Variants of a nanobody against a bacterial YdhG-like domain-containing protein

The target is a bacterial YdhG-like domain-containing protein: MSGADDVDAYIDGFPPETADRLRRVRAAITGEVPGGELRMRYGMPAVMLGGRYALHFAGWKKHIGLYPVPALDEAVEAEIAPYRSKTDSVVFPHTRPVPYDLIGRVTAAILALRADVR

The starting nanobody, numbered sequentially along the chain rather than by an antibody scheme: QLQLVESGGGLVQPGGSLRLSCEASGSTDSILLTAWYRQAPGKQRELVAWISDDGDINYADSVKGRFTISRDNAKNTVYLQMNSLRPEDTAIYYCAAVLIGDGSFTQHWGKGTPVTVSS

This is the structural model for those sequences.
């Protein structure tokens, strides 16, 4: 059973609207990580970024969570500031449009930050 | 250092109830989520229920409608109320916390509390 199959099963367990959002979040992340492996980690899906790093996304009753999002460059940080919650947690309420393009740019910024750590 | 202490396990008849507690002490500010896992003899450890620092909750399908996870922030304690217990719920129940910081996760485990559901 592949990690991608496990992530599909996780997503399929949500109501249709939430499942659709989770698939679009997955697509936004995987679009920036060619060949990135999908796994279930800590009860939530993750896209592996190389080395010890991963970007997790999770469905919750009231929002979708993205973890961990470290401090990023000033421009991207200003855009995600309204979505920041607790330390390195970013949340997207179901009551507002999910900014999938921003999620892609966040993913790319994380990759750039982590590529300098060999 | 974060420490997790489980309590409330024991022997109970089918149809009975137990309430498990997981008290956290030490560096609790970085906890992203707290979860209950269980491991029955000869089986892999499985996720039962989890609660985020924002209070969002998910359950494994096998326990939905019977188990309730909750949190008392004043006591740094997460609870698992287990109702309508079945012999299949017999397991060692573990509390786990996922901490987030410095761009990564770490996971801490309690030592577990045994639950036996038997006639």
């Amino acid at each position: 059973m592949s990690g991608a199959d496990d992530v599909d099963a996780y997503i399929d367990g949500f109501p249709p609207e939430t499942a659709d959002r989770l698939r679009r979040v997955r697509a936004a992340i995987t679009g920036e990580v060619p060949g990135g492996e999908l796994r279930m980690r800590y009860g939530m899906p993750a896209v592996m970024l190389g080395g010890r790093y991963a970007l997790h996304f999770a469905g919750w009753k009231k929002h979708i969570g993205l973890y961990p999002v470290p401090a990023l460059d000033e421009a991207v940080e200003a855009e995600i500031a309204p979505y920041r919650s607790k330390t390195d947690s970013v949340v997207f309420p179901h009551t507002r449009p999910v900014p999938y393009d921003l999620i892609g740019r966040v993913t790319a910024a994380i990759l750039a930050l982590r590529a300098d750590v060999r | 250092q974060l420490q997790l202490v489980e309590s409330g396990g024991g022997l109970v008849q089918p149809g009975g109830s137990l309430r498990l507690s997981c008290e956290a002490s030490g560096s609790t500010d970085s906890i992203l989520l707290t979860a209950w896992y269980r491991q029955a003899p000869g089986k892999q450890r499985e996720l039962v229920a989890w609660i985020s620092d924002d209070g969002d909750i998910n359950y494994a399908d096998s326990v939905k409608g019977r188990f309730t996870i909750s949190r008392d922030n004043a006591k740094n304690t997460v609870y698992l109320q287990m109702n309508s217990l079945r012999p299949e719920d017999t397991a060692i129940y573990y509390c786990a916390a996922v901490l987030i910081g410095d761009g990564s996760f770490t996971q801490h485990w309690g030592k577990g509390t045994p639950v036996t559901v038997s006639s």

Every structure and every effect on binding described here is a computational prediction, not a measurement.

The first mutant carries D53->Y in the binder's CDR2, where D53 lies against target K86 and forms a salt bridge with it. Compared with the starting design, it shows essentially no change in predicted affinity. The tyrosine still rests on K86, so either the charge pair contributes little or the ring makes up for it. The starting design is retained.

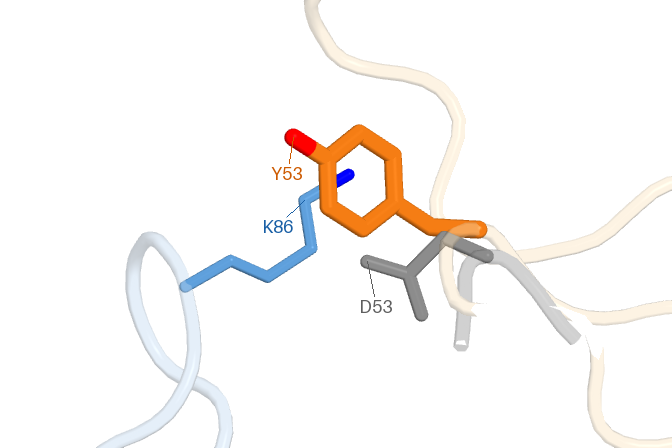
D53->Y beside target K86, with the old side chain in gray, the new one in orange and target residues in blue. In every panel, a dashed line is a polar contact in that particular model; some don't hold up in repeat predictions, and the text doesn't count them.

The second mutant is W50->Y/F105->N. Binder W50, in CDR2, contacts target W60, while F105, in CDR3, sits among target Y42, H56, Y67 and P68. In this variant the predicted hold on the target is weaker, and neither replacement is kept. The complex cannot be modelled reliably. Two large hydrophobic side chains have become smaller and more polar, and either could be responsible.

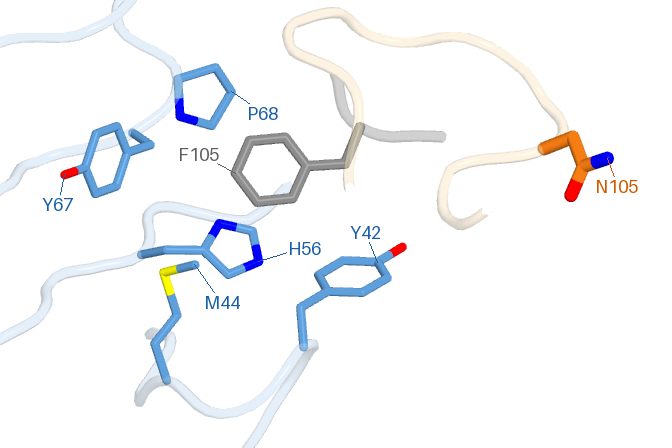
F105->N, with the double mutant laid onto the earlier design's pose, among target Y42, M44, H56, Y67 and P68.

Next, F105->N is made alone, removing the ring that meets target Y42, H56, Y67 and P68. The nanobody is expected to bind less tightly, so F105 stays. Again no dependable pose emerges. This replacement is enough to cause a loss, probably because a polar amide suits a largely aromatic patch poorly.

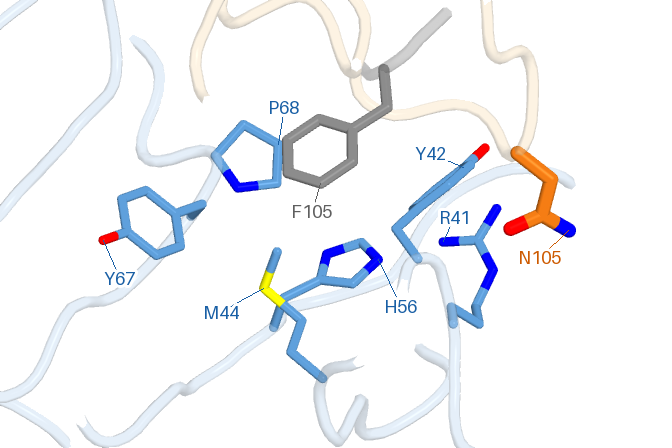
F105->N laid onto the earlier design's pose, near target R41, Y42, M44, H56, Y67 and P68.

D53->W puts a larger ring in place of the aspartate paired with target K86. It leaves predicted binding about unchanged and is not adopted. The tryptophan touches target S85 as well as K86, but the added contact brings no evident benefit, which suggests a tolerant position.

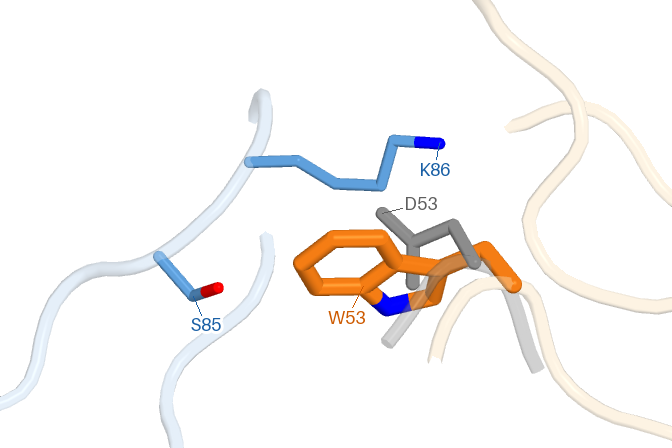
D53->W next to target S85 and K86.

S52->W/G103->D alters two loops. Binder S52 lies against target W60, and the backbone of G103 hydrogen-bonds to target D88 and R114. Compared with the best design so far, this mutant shows a large loss of predicted affinity and is dropped. With no trustworthy pose, the cause is uncertain. Tryptophan may be too bulky beside target W60, and aspartate may repel target D88 or strain a turn that needs glycine.

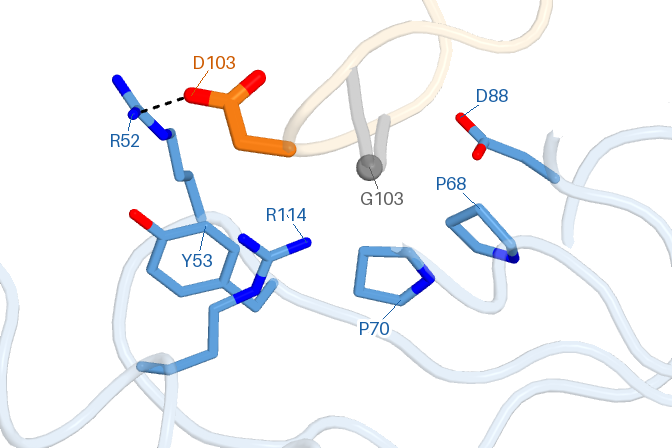
G103->D with target R52, Y53, P68, P70, D88 and R114.

In D53->Y/Q107->R, the salt-bridge partner of target K86 is replaced along with a CDR3 glutamine that rests on target Y42. The binder's computed hold is weaker, and the pair is set aside. Its placement on the target is too uncertain to give new contacts. Since D53->Y alone is neutral, suspicion falls on the long, charged arginine, although an effect of the combination remains possible.

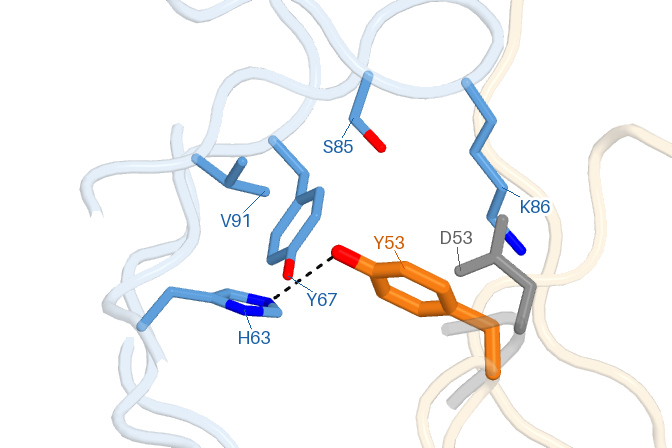
D53->Y with target H63, Y67, S85, K86 and V91.

I100->V shortens a CDR3 side chain that touches target Y67, P68 and D88. The nanobody is predicted to bind much more tightly, and this becomes the best design so far. The valine sits against target P68, T87 and D88. CDR2 adjusts too: binder D54 takes over from D56 in hydrogen-bonding to target H63, while D56 now lies against target K61 and bonds to its backbone. Losing one carbon plausibly lets the whole binder seat better.

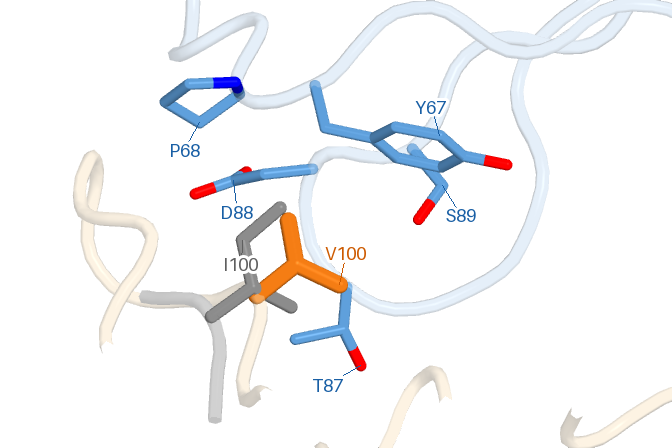
I100->V among target Y67, P68, T87, D88 and S89.

With V100 in place, the next replacement is F105->W. Here the phenylalanine contacts target Y42, M44, H56, Y67 and P68, and its backbone hydrogen-bonds to Y42. The replacement greatly weakens predicted binding and is rejected. Tryptophan reaches the same residues, but the backbone bond disappears and the binder shifts. In CDR2, D54 turns from target H63 to S85, and D56 leaves target K61 for H63. The larger ring seems to lever the binder out of its previous seating.

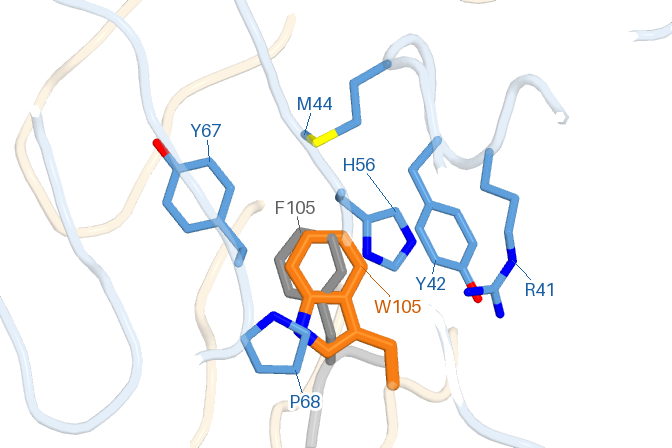
F105->W among target R41, Y42, M44, H56, Y67 and P68.

L33->I changes a CDR1 residue that only grazes target Y42, M44 and W60. Relative to the best design so far, predicted affinity is about the same, so L33 remains. The isoleucine makes firmer contact with W60, while binder G103 loses its backbone hydrogen bond to target R114. The two changes may offset each other.

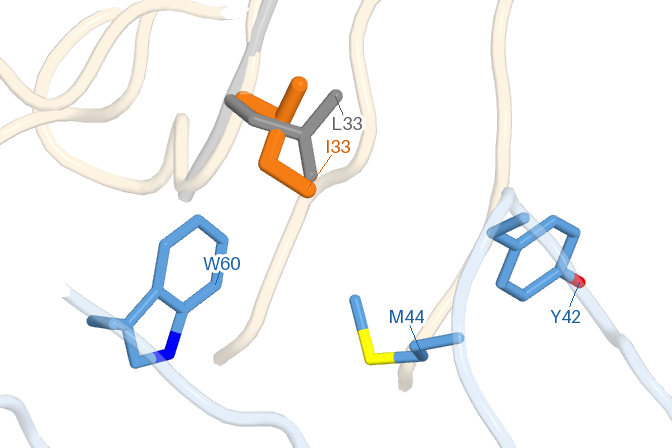
L33->I near target Y42, M44 and W60.

F105->T puts a small, branched side chain in place of the ring that spans target Y42, M44, H56, Y67 and P68. In this variant the modelled hold is stronger, and T105 is carried forward with V100. Threonine touches only Y42 and H56 and lacks the backbone bond to Y42, while binder L32 gains contact with target M44. The shorter reach does not itself explain the gain. Given the losses with asparagine and tryptophan, the site may prefer a compact side chain branched at the beta carbon.

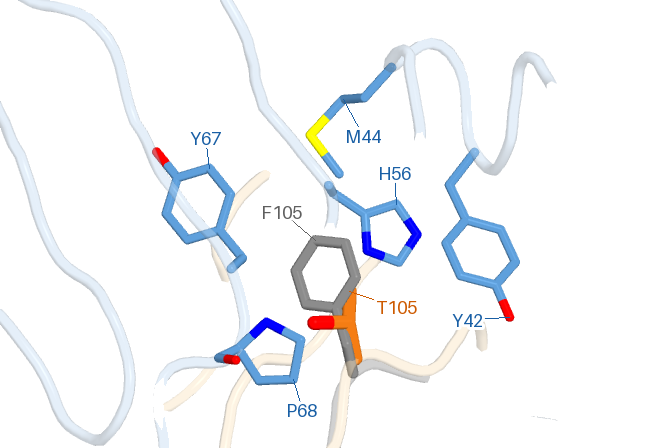
F105->T among target Y42, M44, H56, Y67 and P68.

D102->G removes an acidic side chain from a CDR3 residue whose backbone hydrogen-bonds to target D88. The nanobody is expected to bind about as tightly as before, and D102 is retained. Glycine makes the same bond, suggesting that the main chain does the work here.

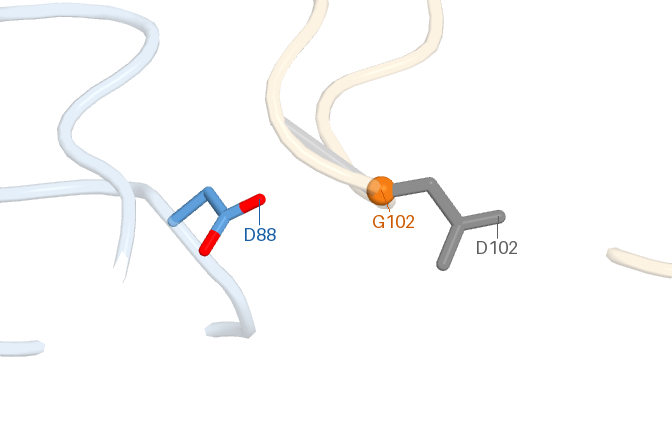
D102->G beside target D88.

T105->R introduces a long, positive side chain where threonine meets target Y42 and H56. It sharply weakens predicted binding, so T105 stays. No reliable arrangement of the complex is found, but arginine is probably hard to fit into this patch, and burying its charge would be costly.

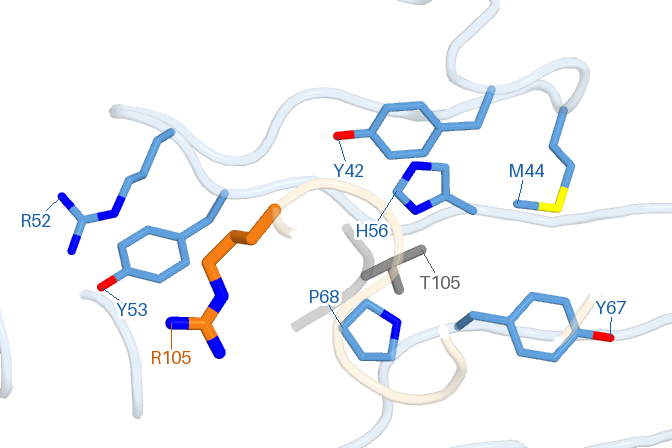
T105->R laid onto the earlier design's pose, with target Y42, M44, R52, Y53, H56, Y67 and P68.

Q107->V replaces the glutamine lying against target Y42. Compared with the best design so far, the mutant shows a loss of computed affinity and is not kept. Valine still touches Y42, so the contacts alone do not account for the result. Glutamine's length and neutral amide may suit this spot better than either valine or arginine.

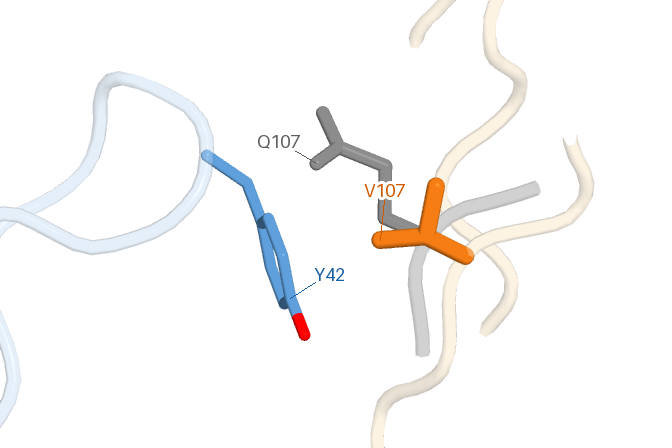
Q107->V beside target Y42.

D56->T changes the CDR2 aspartate that contacts target W60 and K61 and hydrogen-bonds to the K61 backbone. The predicted hold is essentially unchanged, and D56 remains. Threonine preserves the bond and the W60 contact but no longer leans on K61. Binder D54 meanwhile reaches target K62 and bonds to the backbones of K61 and K62, so the loop appears able to redistribute its contacts.

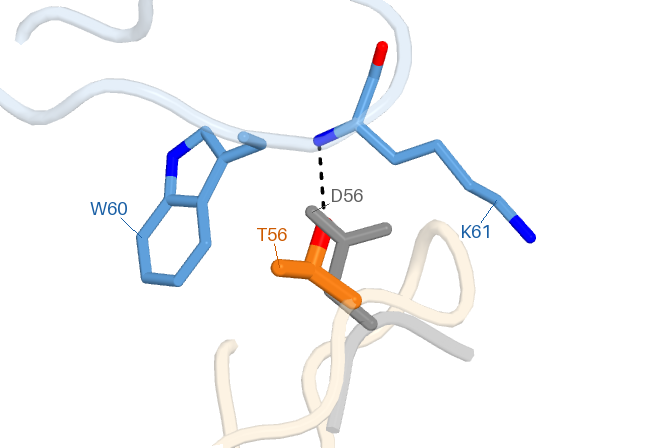
D56->T next to target W60 and K61.

V98->T exchanges a methyl group for a hydroxyl on a CDR3 residue that rests against target Y42. In the prediction, the nanobody binds about as tightly, and V98 is kept. Threonine maintains the contact and adds a hydrogen bond to the Y42 backbone, which may only repay the cost of taking the hydroxyl out of water.

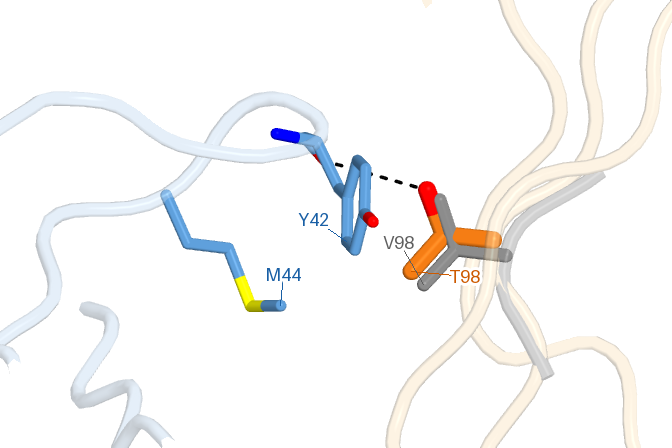
V98->T near target Y42 and M44.

V100->Y enlarges a residue that now sits against target Y67, P68 and D88. It weakens modelled binding and is discarded. Tyrosine touches P68 and D88 but not Y67, and the binder moves. Binder D29 loses its bond to target K86, L32 its contact with target M44, and D56 its bond to target K61, while CDR2 bonds to target S85 and H63. As with tryptophan at 105, extra bulk in CDR3 seems to displace the other loops.

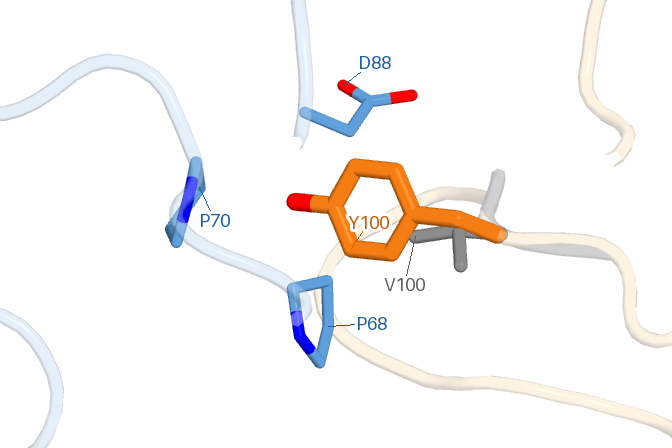
V100->Y, with the old binder laid onto the new pose, near target P68, P70 and D88.

S104->N/T105->V changes neighbors in CDR3. S104 only brushes target P68 and D88, while T105 contacts target Y42 and H56. Against the best design so far, this mutant shows a gain in predicted affinity, and both replacements are carried forward. N104 remains marginal to the interface, whereas V105 adds target Y67 and P68 to the threonine's contacts. A nonpolar side chain of the same shape plausibly suits these rings better, though neither replacement is tested alone.

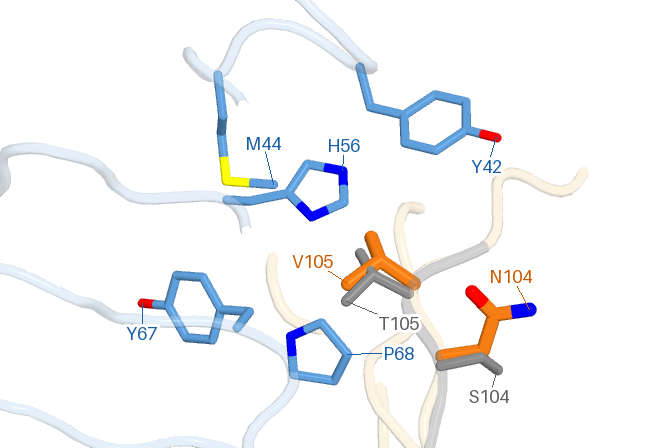
S104->N/T105->V with target Y42, M44, H56, Y67 and P68.

D29->S alters a CDR1 residue whose backbone hydrogen-bonds to target K86. The binder's computed hold stays about the same, and the replacement is not taken up. Serine keeps that bond, so the acidic side chain appears dispensable.

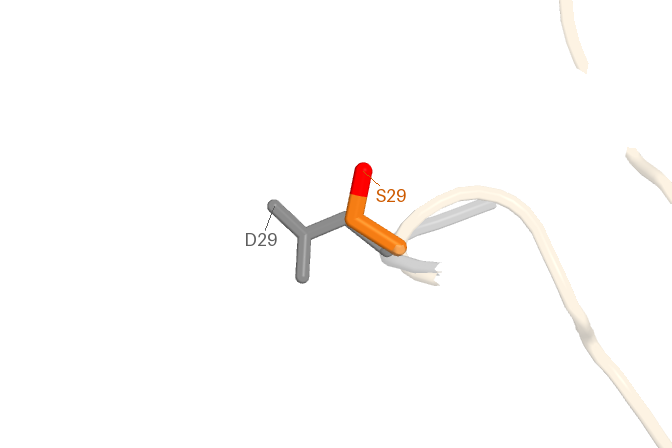
D29->S, with no target residue close enough to be drawn.

In G101->A/V105->I, each position gains a carbon. Binder G101 lies just within reach of target T87 and D88, and V105 contacts target Y42, H56, Y67 and P68. The nanobody is predicted to bind about as tightly, so neither replacement is adopted. Alanine skims D88, and isoleucine keeps the valine's contacts except Y67. This fits a preference for beta-branched residues at 105, although opposing effects could be hidden in the pair.

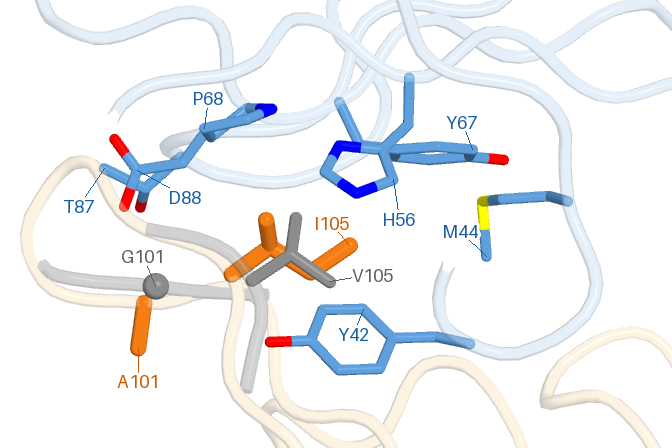
G101->A/V105->I with target Y42, M44, H56, Y67, P68, T87 and D88.

The best design overall carries I100->V/S104->N/F105->V. Its interface is modelled with confidence, and its predicted binding is far better than that of the start.

Its sequence is: QLQLVESGGGLVQPGGSLRLSCEASGSTDSILLTAWYRQAPGKQRELVAWISDDGDINYADSVKGRFTISRDNAKNTVYLQMNSLRPEDTAIYYCAAVLVGDGNVTQHWGKGTPVTVSS

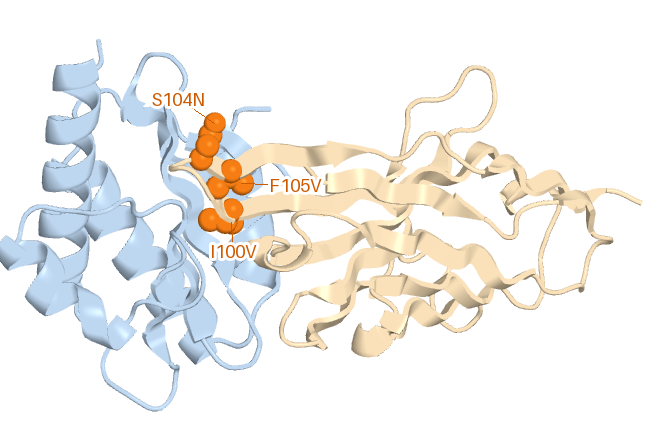
The whole final complex, with the target in pale blue, the binder in pale orange and the side chains that differ from the start as orange spheres.

The predictions favor compact, beta-branched side chains at binder positions 100 and 105. At 100, facing target Y67, P68 and D88, valine does better than isoleucine or tyrosine. At 105, facing target Y42, H56, Y67 and P68, threonine improves on phenylalanine, and valine together with N104 does better still. Small size is apparently not enough there, since asparagine is unfavorable. Beside target Y42, the predictions favor keeping binder Q107, with either valine or threonine at 98.

The rest of the modelled interface rests on binder L32, W50, S52 and D56 around target W60, a hydrogen bond from D54 to target H63, and backbone bonds from CDR1 to target K86 and from CDR3 to target D88 and R114. Binder positions 29, 33, 53, 56 and 102 accept the replacements tried without gain. W50, S52 and G103 are changed only in unfavorable pairs, so keeping them is prudent, though their individual importance is unresolved. Above all, the predictions favor avoiding bulky rings at 100 and 105, and arginine or asparagine at 105.